Recognition of an FHA domain by a helical minibinder

The target was an FHA domain-containing protein from a Chloroflexota bacterium, and the sequence used may represent only one domain of it. The site was a patch of surface loops bearing small polar side chains, a proline and an arginine. All the structures and binding effects described here were computed, and none was measured.

Target sequence: MAETMAMPTRTQPPAAGVAAGPQAELAIESGPDAGHTHRAGDQALRLGRSPDNDVIVRDPATSGHHARLERRGDEFWVVDLGSTNGTFVNGESIQEKQLNDGDRLTIGQNSVHFAVLGA

Starting design, a 90-residue minibinder: MNEWEIGFLYYEKLAEEVVRLSPEYAEAARIALISLRNVTRKARRILRSPDPLSAENREEMADLQEMFDTQAAQIEELLRLARRAARRRR

Here is the predicted structure of the unmutated complex.
């Protein structure tokens, strides 16, 4: 069956609250950027002191390009990018680690809370 | 001894003075000093690498310099605060 290409853009109702893949939120809890929040979903988030990051952590102990948060299937993972002072999850130094709802990251001297939305 | 190591030793002495003068600021000084040690160690590794002046290494060294300078300024501020606190106790 050939499908027609002539239909207008809104030929079906918007998706009605059906969950997409998991979404999460990073909340910076300390330092100059405390109170800033960032949504994580399909797009990876780059974290660091440099202004070209998605999550900017303006802390002297944070590397310019420090870490990356990415979704792998239904999981969220944090990956250290060769940072000078390391990336920590709940006090443990990591190279990469799956994040769970409620985990806390340490990046430089800042605490960053990770929460799975709708968990 | 390279310039990074000379700088580290200078700020190590300042951080030790903060710790001596003020329990209040001691932990912040220790944390800043740990960061300076990591910066210095990484700078040494780059300087001893086969191509220390590569574009990638020069970019990394610029980032390390910014981190060093900022943490050094933090130690100086902590020392100023520690000295002020010590004077109030006299």
């Amino acid at each position: 069956m050939a499908e027609t290409m002539a239909m207008p853009t809104r030929t079906q109702p918007p998706a009605a609250g059906v969950a997409a893949g998991p979404q999460a939120e990073l909340a910076i809890e300390s330092g100059p950027d405390a109170g800033h929040t960032h949504r994580a979903g399909d797009q990876a988030l780059r974290l660091g002191r440099s202004p070209d990051n998605d999550v900017i952590v303006r802390d002297p102990a944070t590397s310019g390009h420090h870490a990356r948060l990415e979704r792998r299937g239904d999981e969220f993972w944090v990956v250290d990018l060769g940072s000078t002072n390391g990336t920590f999850v709940n006090g443990e130094s990591i190279q990469e680690k799956q994040l769970n709802d409620g985990d806390r990251l340490t990046i430089g001297q800042n605490s960053v809370h990770f929460a799975v939305l709708g968990a | 001894m390279n310039e990074w190591e000379i700088g580290f030793l200078y700020y190590e002495k300042l951080a030790e003075e903060v710790v001596r003068l003020s329990p209040e600021y001691a932990e912040a000084a220790r944390i800043a000093l740990i960061s300076l040690r990591n910066v210095t160690r990484k700078a040494r590794r780059i300087l001893r690498s086969p191509d220390p002046l590569s574009a990638e290494n020069r970019e990394e060294m610029a980032d390390l310099q910014e981190m060093f300078d900022t943490q050094a300024a933090q130690i100086e501020e902590l020392l100023r605060l520690a000295r002020r606190a010590a004077r109030r106790r006299r």

The binder presented its second and third helices to the target. From helix 2, I31 lay against target Q109, S35 and N38 hydrogen-bonded to target N85, and K42 reached target G82 and T84. From helix 3, D63 and E66 formed salt bridges with target R49, while L64, M67 and T70 covered target T84, A61 and P60. Mutations always refer to the binder, and each variant was built on and compared with the best design so far, initially the starting design.

The first variant combined I31R and K42H. I31 had packed against target Q109, and K42 against target T84, with a hydrogen bond to the G82 backbone. In silico, the pair left affinity about the same, and it was not kept. R31 only grazed Q109, and H42 retained the packing without the hydrogen bond, suggesting that neither weakened contact was critical.

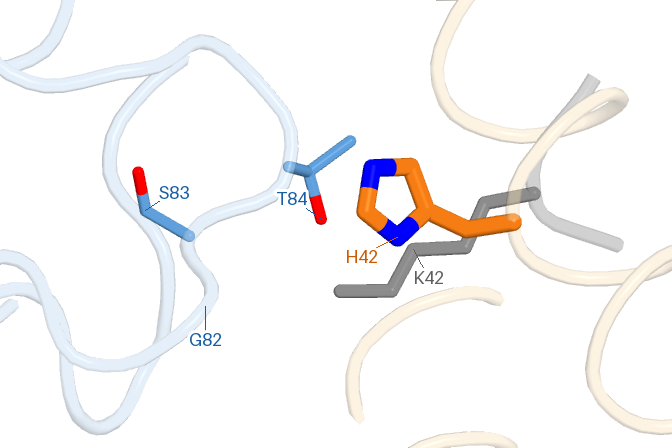
K42H beside target G82, S83 and T84, with the old side chain in gray, the new one in orange and the target in blue. These views use one predicted model apiece and draw its polar contacts as dashes; only those that persist from model to model count as bonds in the text.

D63H and T70Y were tried next. D63 had paired with target R49 and hydrogen-bonded to the G64 backbone, while T70 rested on target P60. With both in place, predicted binding was far weaker, and the binder could not be placed reliably. Loss of the negative charge or crowding by the tyrosine could have been responsible.

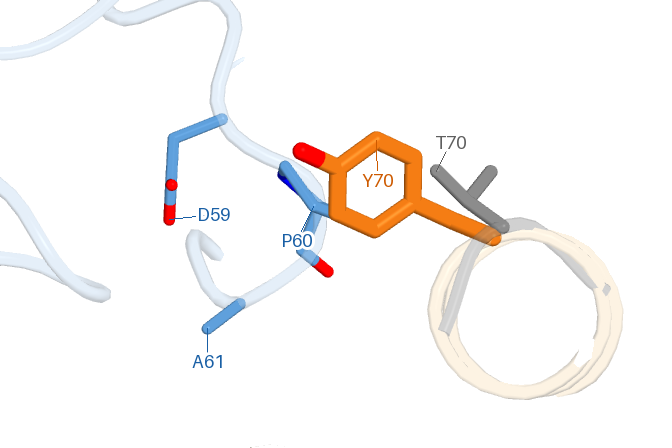
T70Y near target D59, P60 and A61.

Another variant carried I31L, D63N, L64N and M67T. Besides the Q109 and R49 contacts, this altered L64, which lay on target T84, and M67, which spanned target A61 and T84. Modelled binding was severely impaired, with no dependable pose. Helix 3 had given up a charge and nonpolar surface together, so the cause could not be singled out.

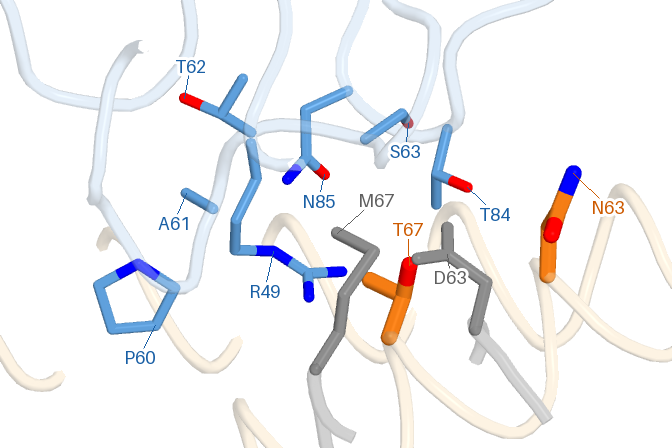
M67T and D63N near target R49, A61 and T84.

V39Y was then paired with T70Y. V39 had only brushed target T84, and T70 touched target P60. In silico, these mutations lowered affinity sharply and left the binding mode uncertain. Both variants containing Y70 had fared badly, hinting at limited room beside P60, although Y70 was never tested alone.

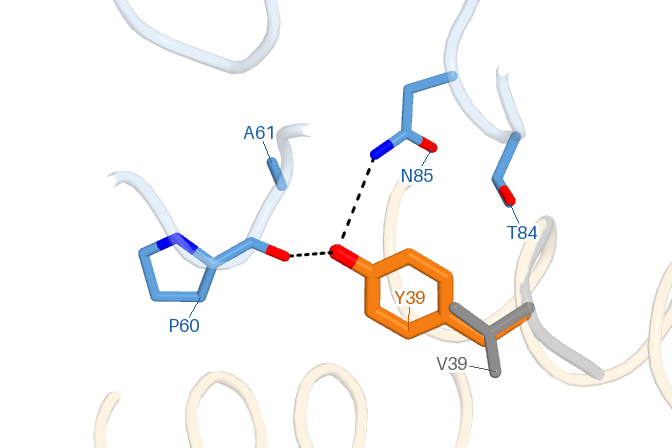
V39Y near target T84 and N85.

P23S and T70A changed a proline with no lasting target contact and the threonine on target P60. With these in place, binding was predicted to be stronger, and the variant became the best design so far. A70 still packed against P60, and S23 made no persistent contact. A smaller side chain may have let the helix sit more comfortably, though an indirect effect of P23S remained possible.

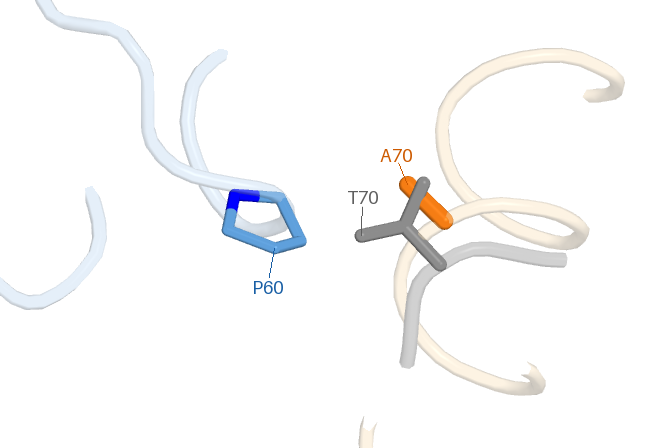
T70A beside target P60.

R89A replaced an arginine at the end of helix 3 that had no regular contact with the target. Computed binding was essentially unchanged, and the mutation was not adopted. The alanine also stayed clear of the target, which probably explained the indifference.

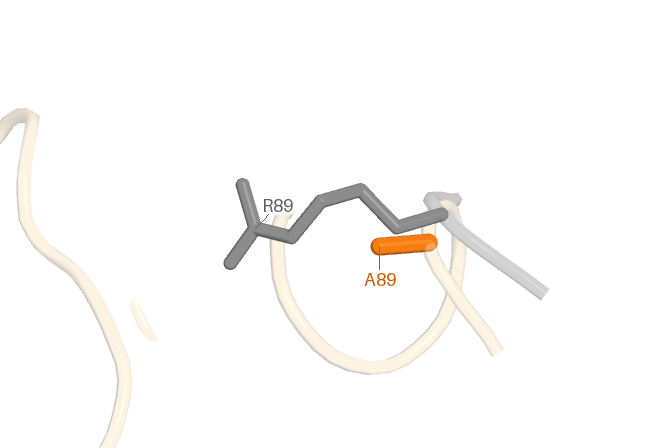
R89A, with no target residue close enough to be drawn.

S35I and Q74W replaced a serine hydrogen-bonded to target N85 and a glutamine at the fringe of target P60 and Q109. In silico, affinity fell steeply, and no convincing complex emerged. Isoleucine could not supply the serine's hydrogen bond, and tryptophan may have been too bulky.

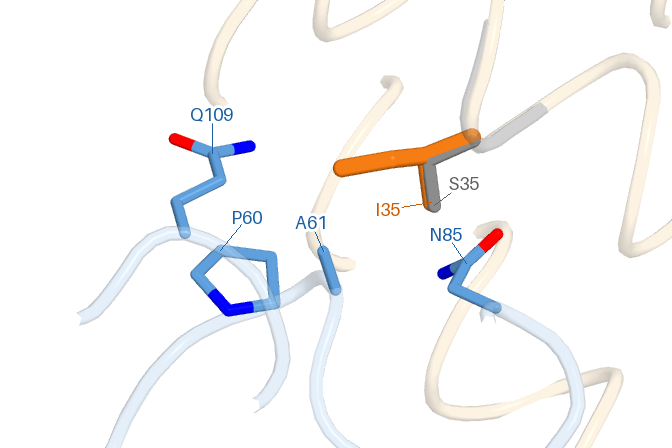
S35I near target A61, N85 and Q109.

D63I and E66D altered both acidic partners of target R49. With this pair in place, expected binding was much weaker, and the pose was unresolved. One carboxylate had been removed and the other placed on a shorter side chain, plausibly leaving the arginine poorly matched.

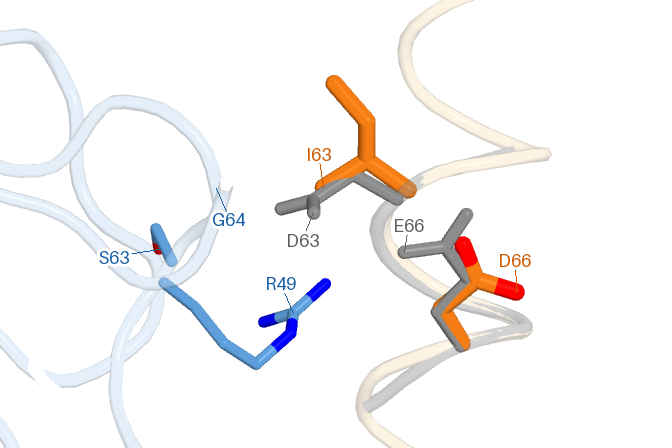
D63I and E66D near target R49, S63 and G64.

The next variant combined I31Y, E60D, D63Y and M67F. I31 had touched target Q109, E60 skimmed T84, D63 paired with R49, and M67 lay across A61, T62, S63 and T84. Predicted binding was greatly impaired, without a trustworthy pose. Rigid rings may have fitted poorly where a flexible methionine and a small acid had sat.

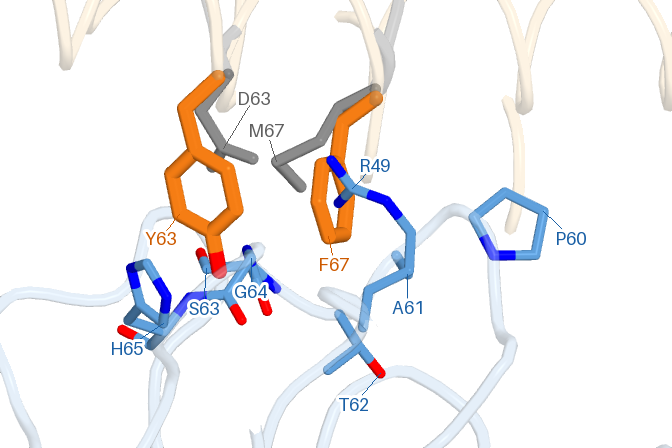
M67F and D63Y near target R49, A61, T62 and S63.

I31F, A32F, K42M and E66A followed. A32 had no stable contact, whereas I31 met target Q109, K42 met G82 and T84, and E66 met R49. In silico, the set lowered affinity greatly, and the binder found no well-defined position. Added bulk and lost polar partners were both possible causes.

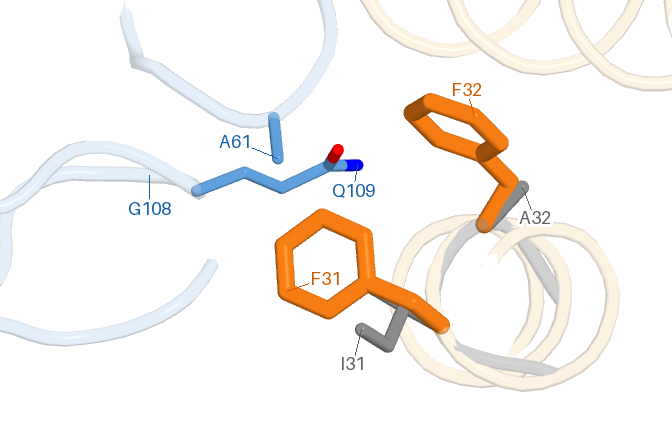
I31F and A32F near target A61, G108 and Q109.

Q71L changed a glutamine that packed against target P60. With the leucine in place, modelled binding was stronger, and this became the best design so far. L71 kept the proline contact, and binder Q74 gained a hydrogen bond to target Q109, while the I31 packing on Q109 and the S35 bond to N85 disappeared. A nonpolar side chain probably suited the proline ring better than an amide did.

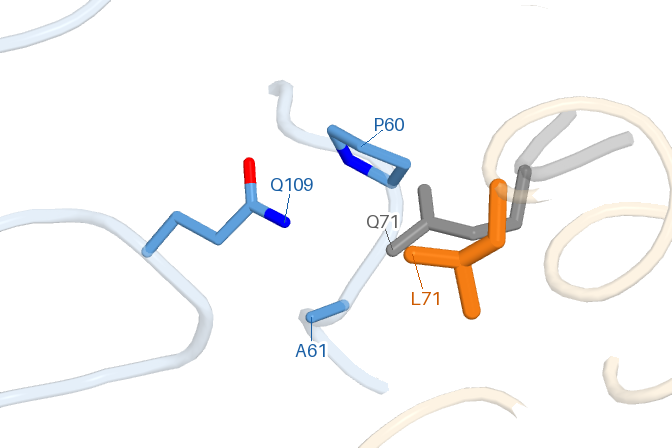
Q71L beside target P60, A61 and Q109.

Q74T shortened the glutamine now bonded to target Q109. Computed binding was impaired. T74 merely grazed target P60, and although binder I31 regained its contact with Q109, this did not compensate. Threonine was probably too short to make the hydrogen bond.

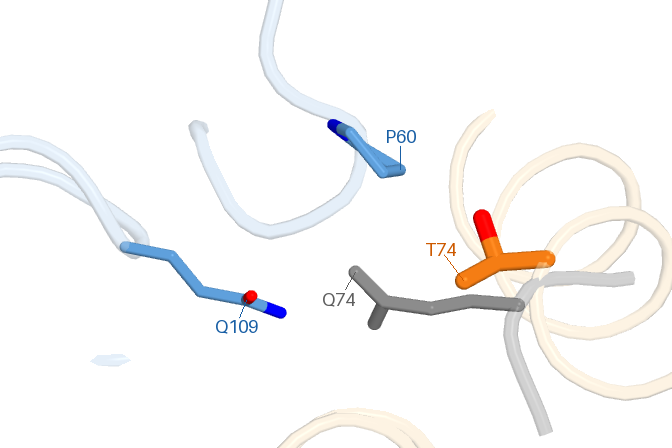
Q74T near target P60 and Q109.

S35F and K42F replaced a serine now only loosely touching target A61 and N85, and the lysine at target G82 and T84. In silico, the pair lowered affinity. F35 packed against A61, N85 and Q109, and F42 against S83 and T84. Broader contact was evidently not enough, perhaps because the rings covered polar groups without offering hydrogen bonds.

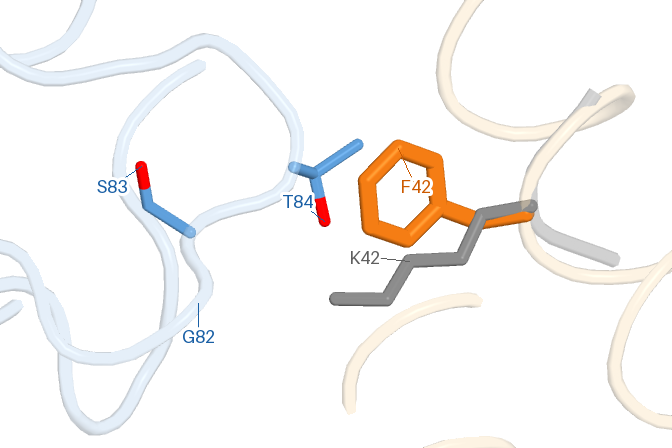
K42F beside target G82, S83 and T84.

E66R reversed the charge of a glutamate paired with target R49. With the arginine in place, predicted binding was weaker. R66 lay close to R49, so an attraction had most likely become a repulsion.

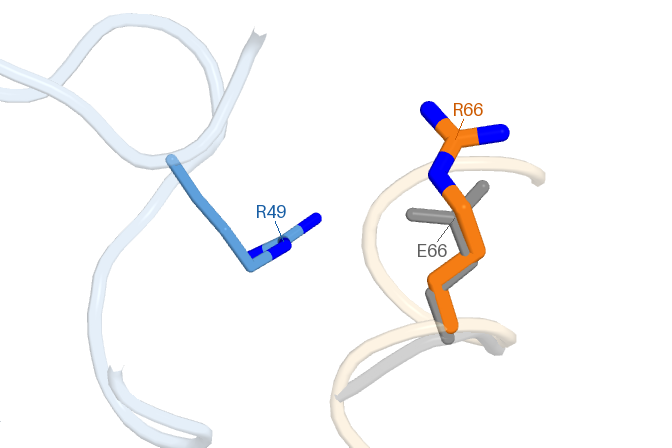
E66R beside target R49.

V18A, S35Q, R37G and V39T were introduced together. V18 and R37 had no consistent target contact, S35 lightly touched target A61 and N85, and V39 brushed target T84. Modelled binding was improved, making this the best design so far. Q35 packed against target N85 and F88 and hydrogen-bonded to the G108 backbone, T39 bonded to N85, and A18 and G37 remained out of contact.

The pose also shifted. Binder I31 now met target F88, and binder E27 packed on target G91 and formed a salt bridge with R104. Binder N38 exchanged its earlier bond to target N85 for one to that residue's backbone, and binder K42 and D63 lost their bonds to the backbone of target G82 and G64. Engagement of the target's strands was a plausible source of the gain, but no single mutation could be credited.

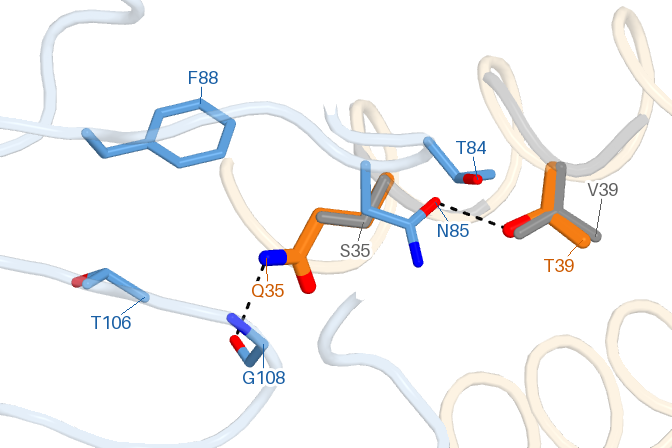
S35Q and V39T near target N85, F88 and G108.

I31N, N38T, M67T and A70T came next. I31 had packed against target F88, G91 and T106, N38 bonded to the N85 backbone, M67 covered A61 and T84, and A70 sat on P60. In silico, affinity dropped markedly, and no reliable pose remained. Disturbing close contacts on both helices was probably too much for the interface.

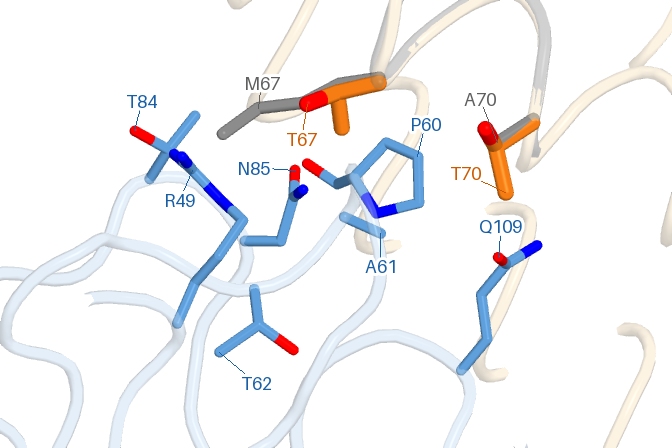
M67T and A70T near target P60, A61 and T84.

Another variant combined E27W, Q35S, T39Y and L71V. The old residues had supplied the salt bridge to target R104, hydrogen bonds to G108 and N85, and packing on A61. With these mutations in place, expected binding was far weaker, and the binder's placement was uncertain. Lost polar pairings and altered side-chain sizes could both have contributed.

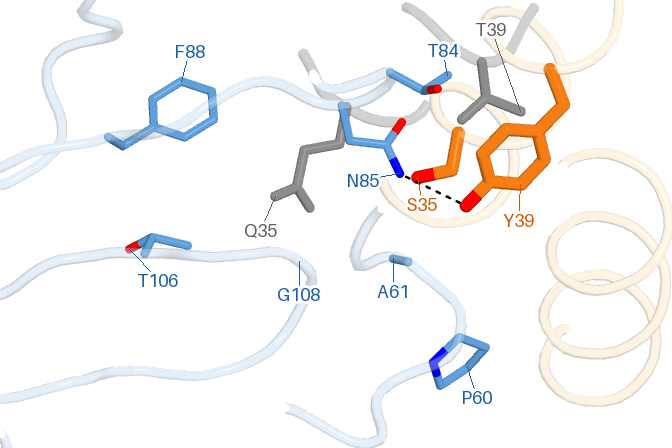
T39Y and Q35S near target N85, F88 and G108.

E27F replaced the glutamate that lay on target G91 and paired with R104. Predicted binding was impaired. F27 packed against target N90 and G91 but could form no salt bridge, suggesting that charge mattered more here than added surface.

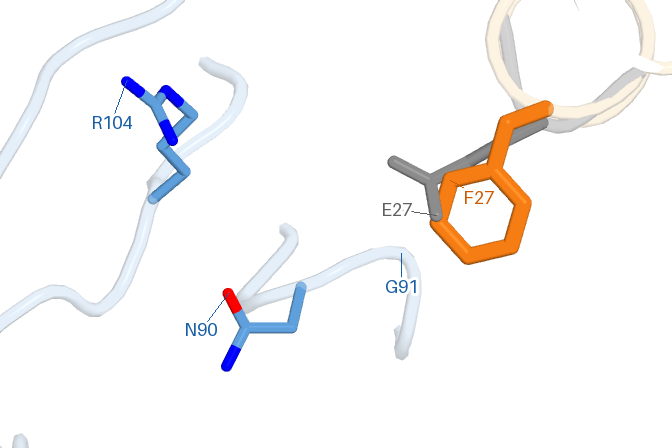
E27F near target N90, G91 and R104.

I31V and L71Q changed the isoleucine on target F88, G91 and T106 and the leucine on target A61. In silico, they lowered affinity substantially. Both new residues kept the same neighbors, but binder Q74 lost its hydrogen bond to target Q109. That bond had first appeared with Q71L, so the leucine may have helped position it, although the smaller valine could have added to the loss.

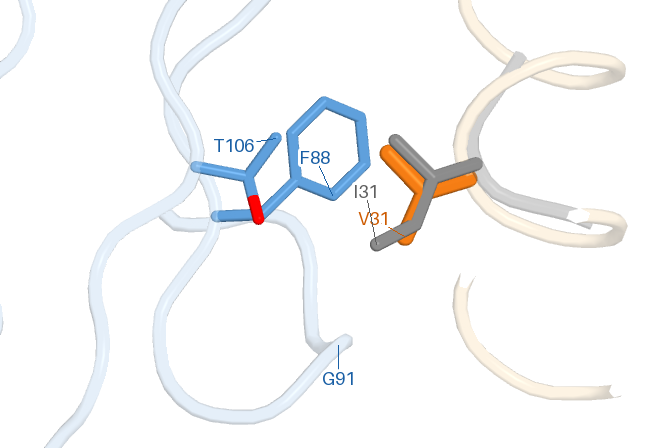
I31V beside target F88, G91 and T106.

The best design overall carried V18A, P23S, S35Q, R37G, V39T, T70A and Q71L. It was predicted to bind far better than the starting design, with a confidently modelled interface.

Final design: MNEWEIGFLYYEKLAEEAVRLSSEYAEAARIALIQLGNTTRKARRILRSPDPLSAENREEMADLQEMFDALAAQIEELLRLARRAARRRR

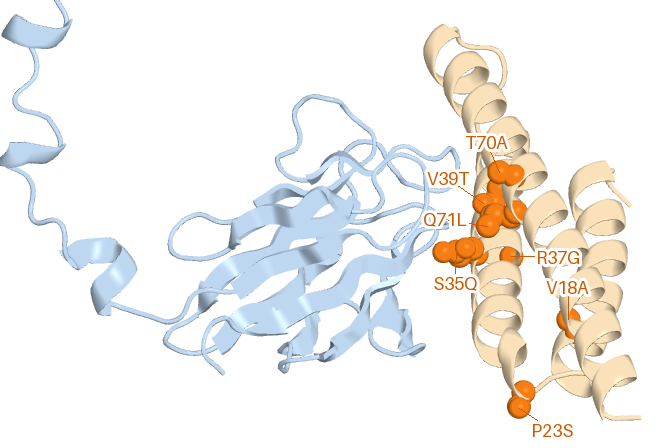
The final complex, with the target in pale blue, the binder in pale orange and the side chains that differ from the start as orange spheres.

On helix 2, the predictions favored an acid at binder position 27 facing target R104, and aliphatic side chains such as I31 and I34 against target F88. Binder Q35, N38, T39 and K42 supplied hydrogen bonds to target G108, N85 and T84, although their individual contributions were not isolated. On helix 3, they favored M67 over target A61 and T84, a small residue at 70 against P60, leucine at 71 beside A61, and a glutamine at 74 long enough to reach Q109. Acids at 63 and 66 were supported in the earlier pose, but their salt bridges to target R49 were not among the final design's principal contacts.

The predictions disfavored positive charge facing target R49, loss of the acid facing R104, and shortening of Q74. Every variant that introduced an aromatic residue such as phenylalanine, tyrosine or tryptophan was also predicted to bind less well, though most carried other changes. Overall, the modelled site favored compact aliphatic packing bordered by well-matched polar groups.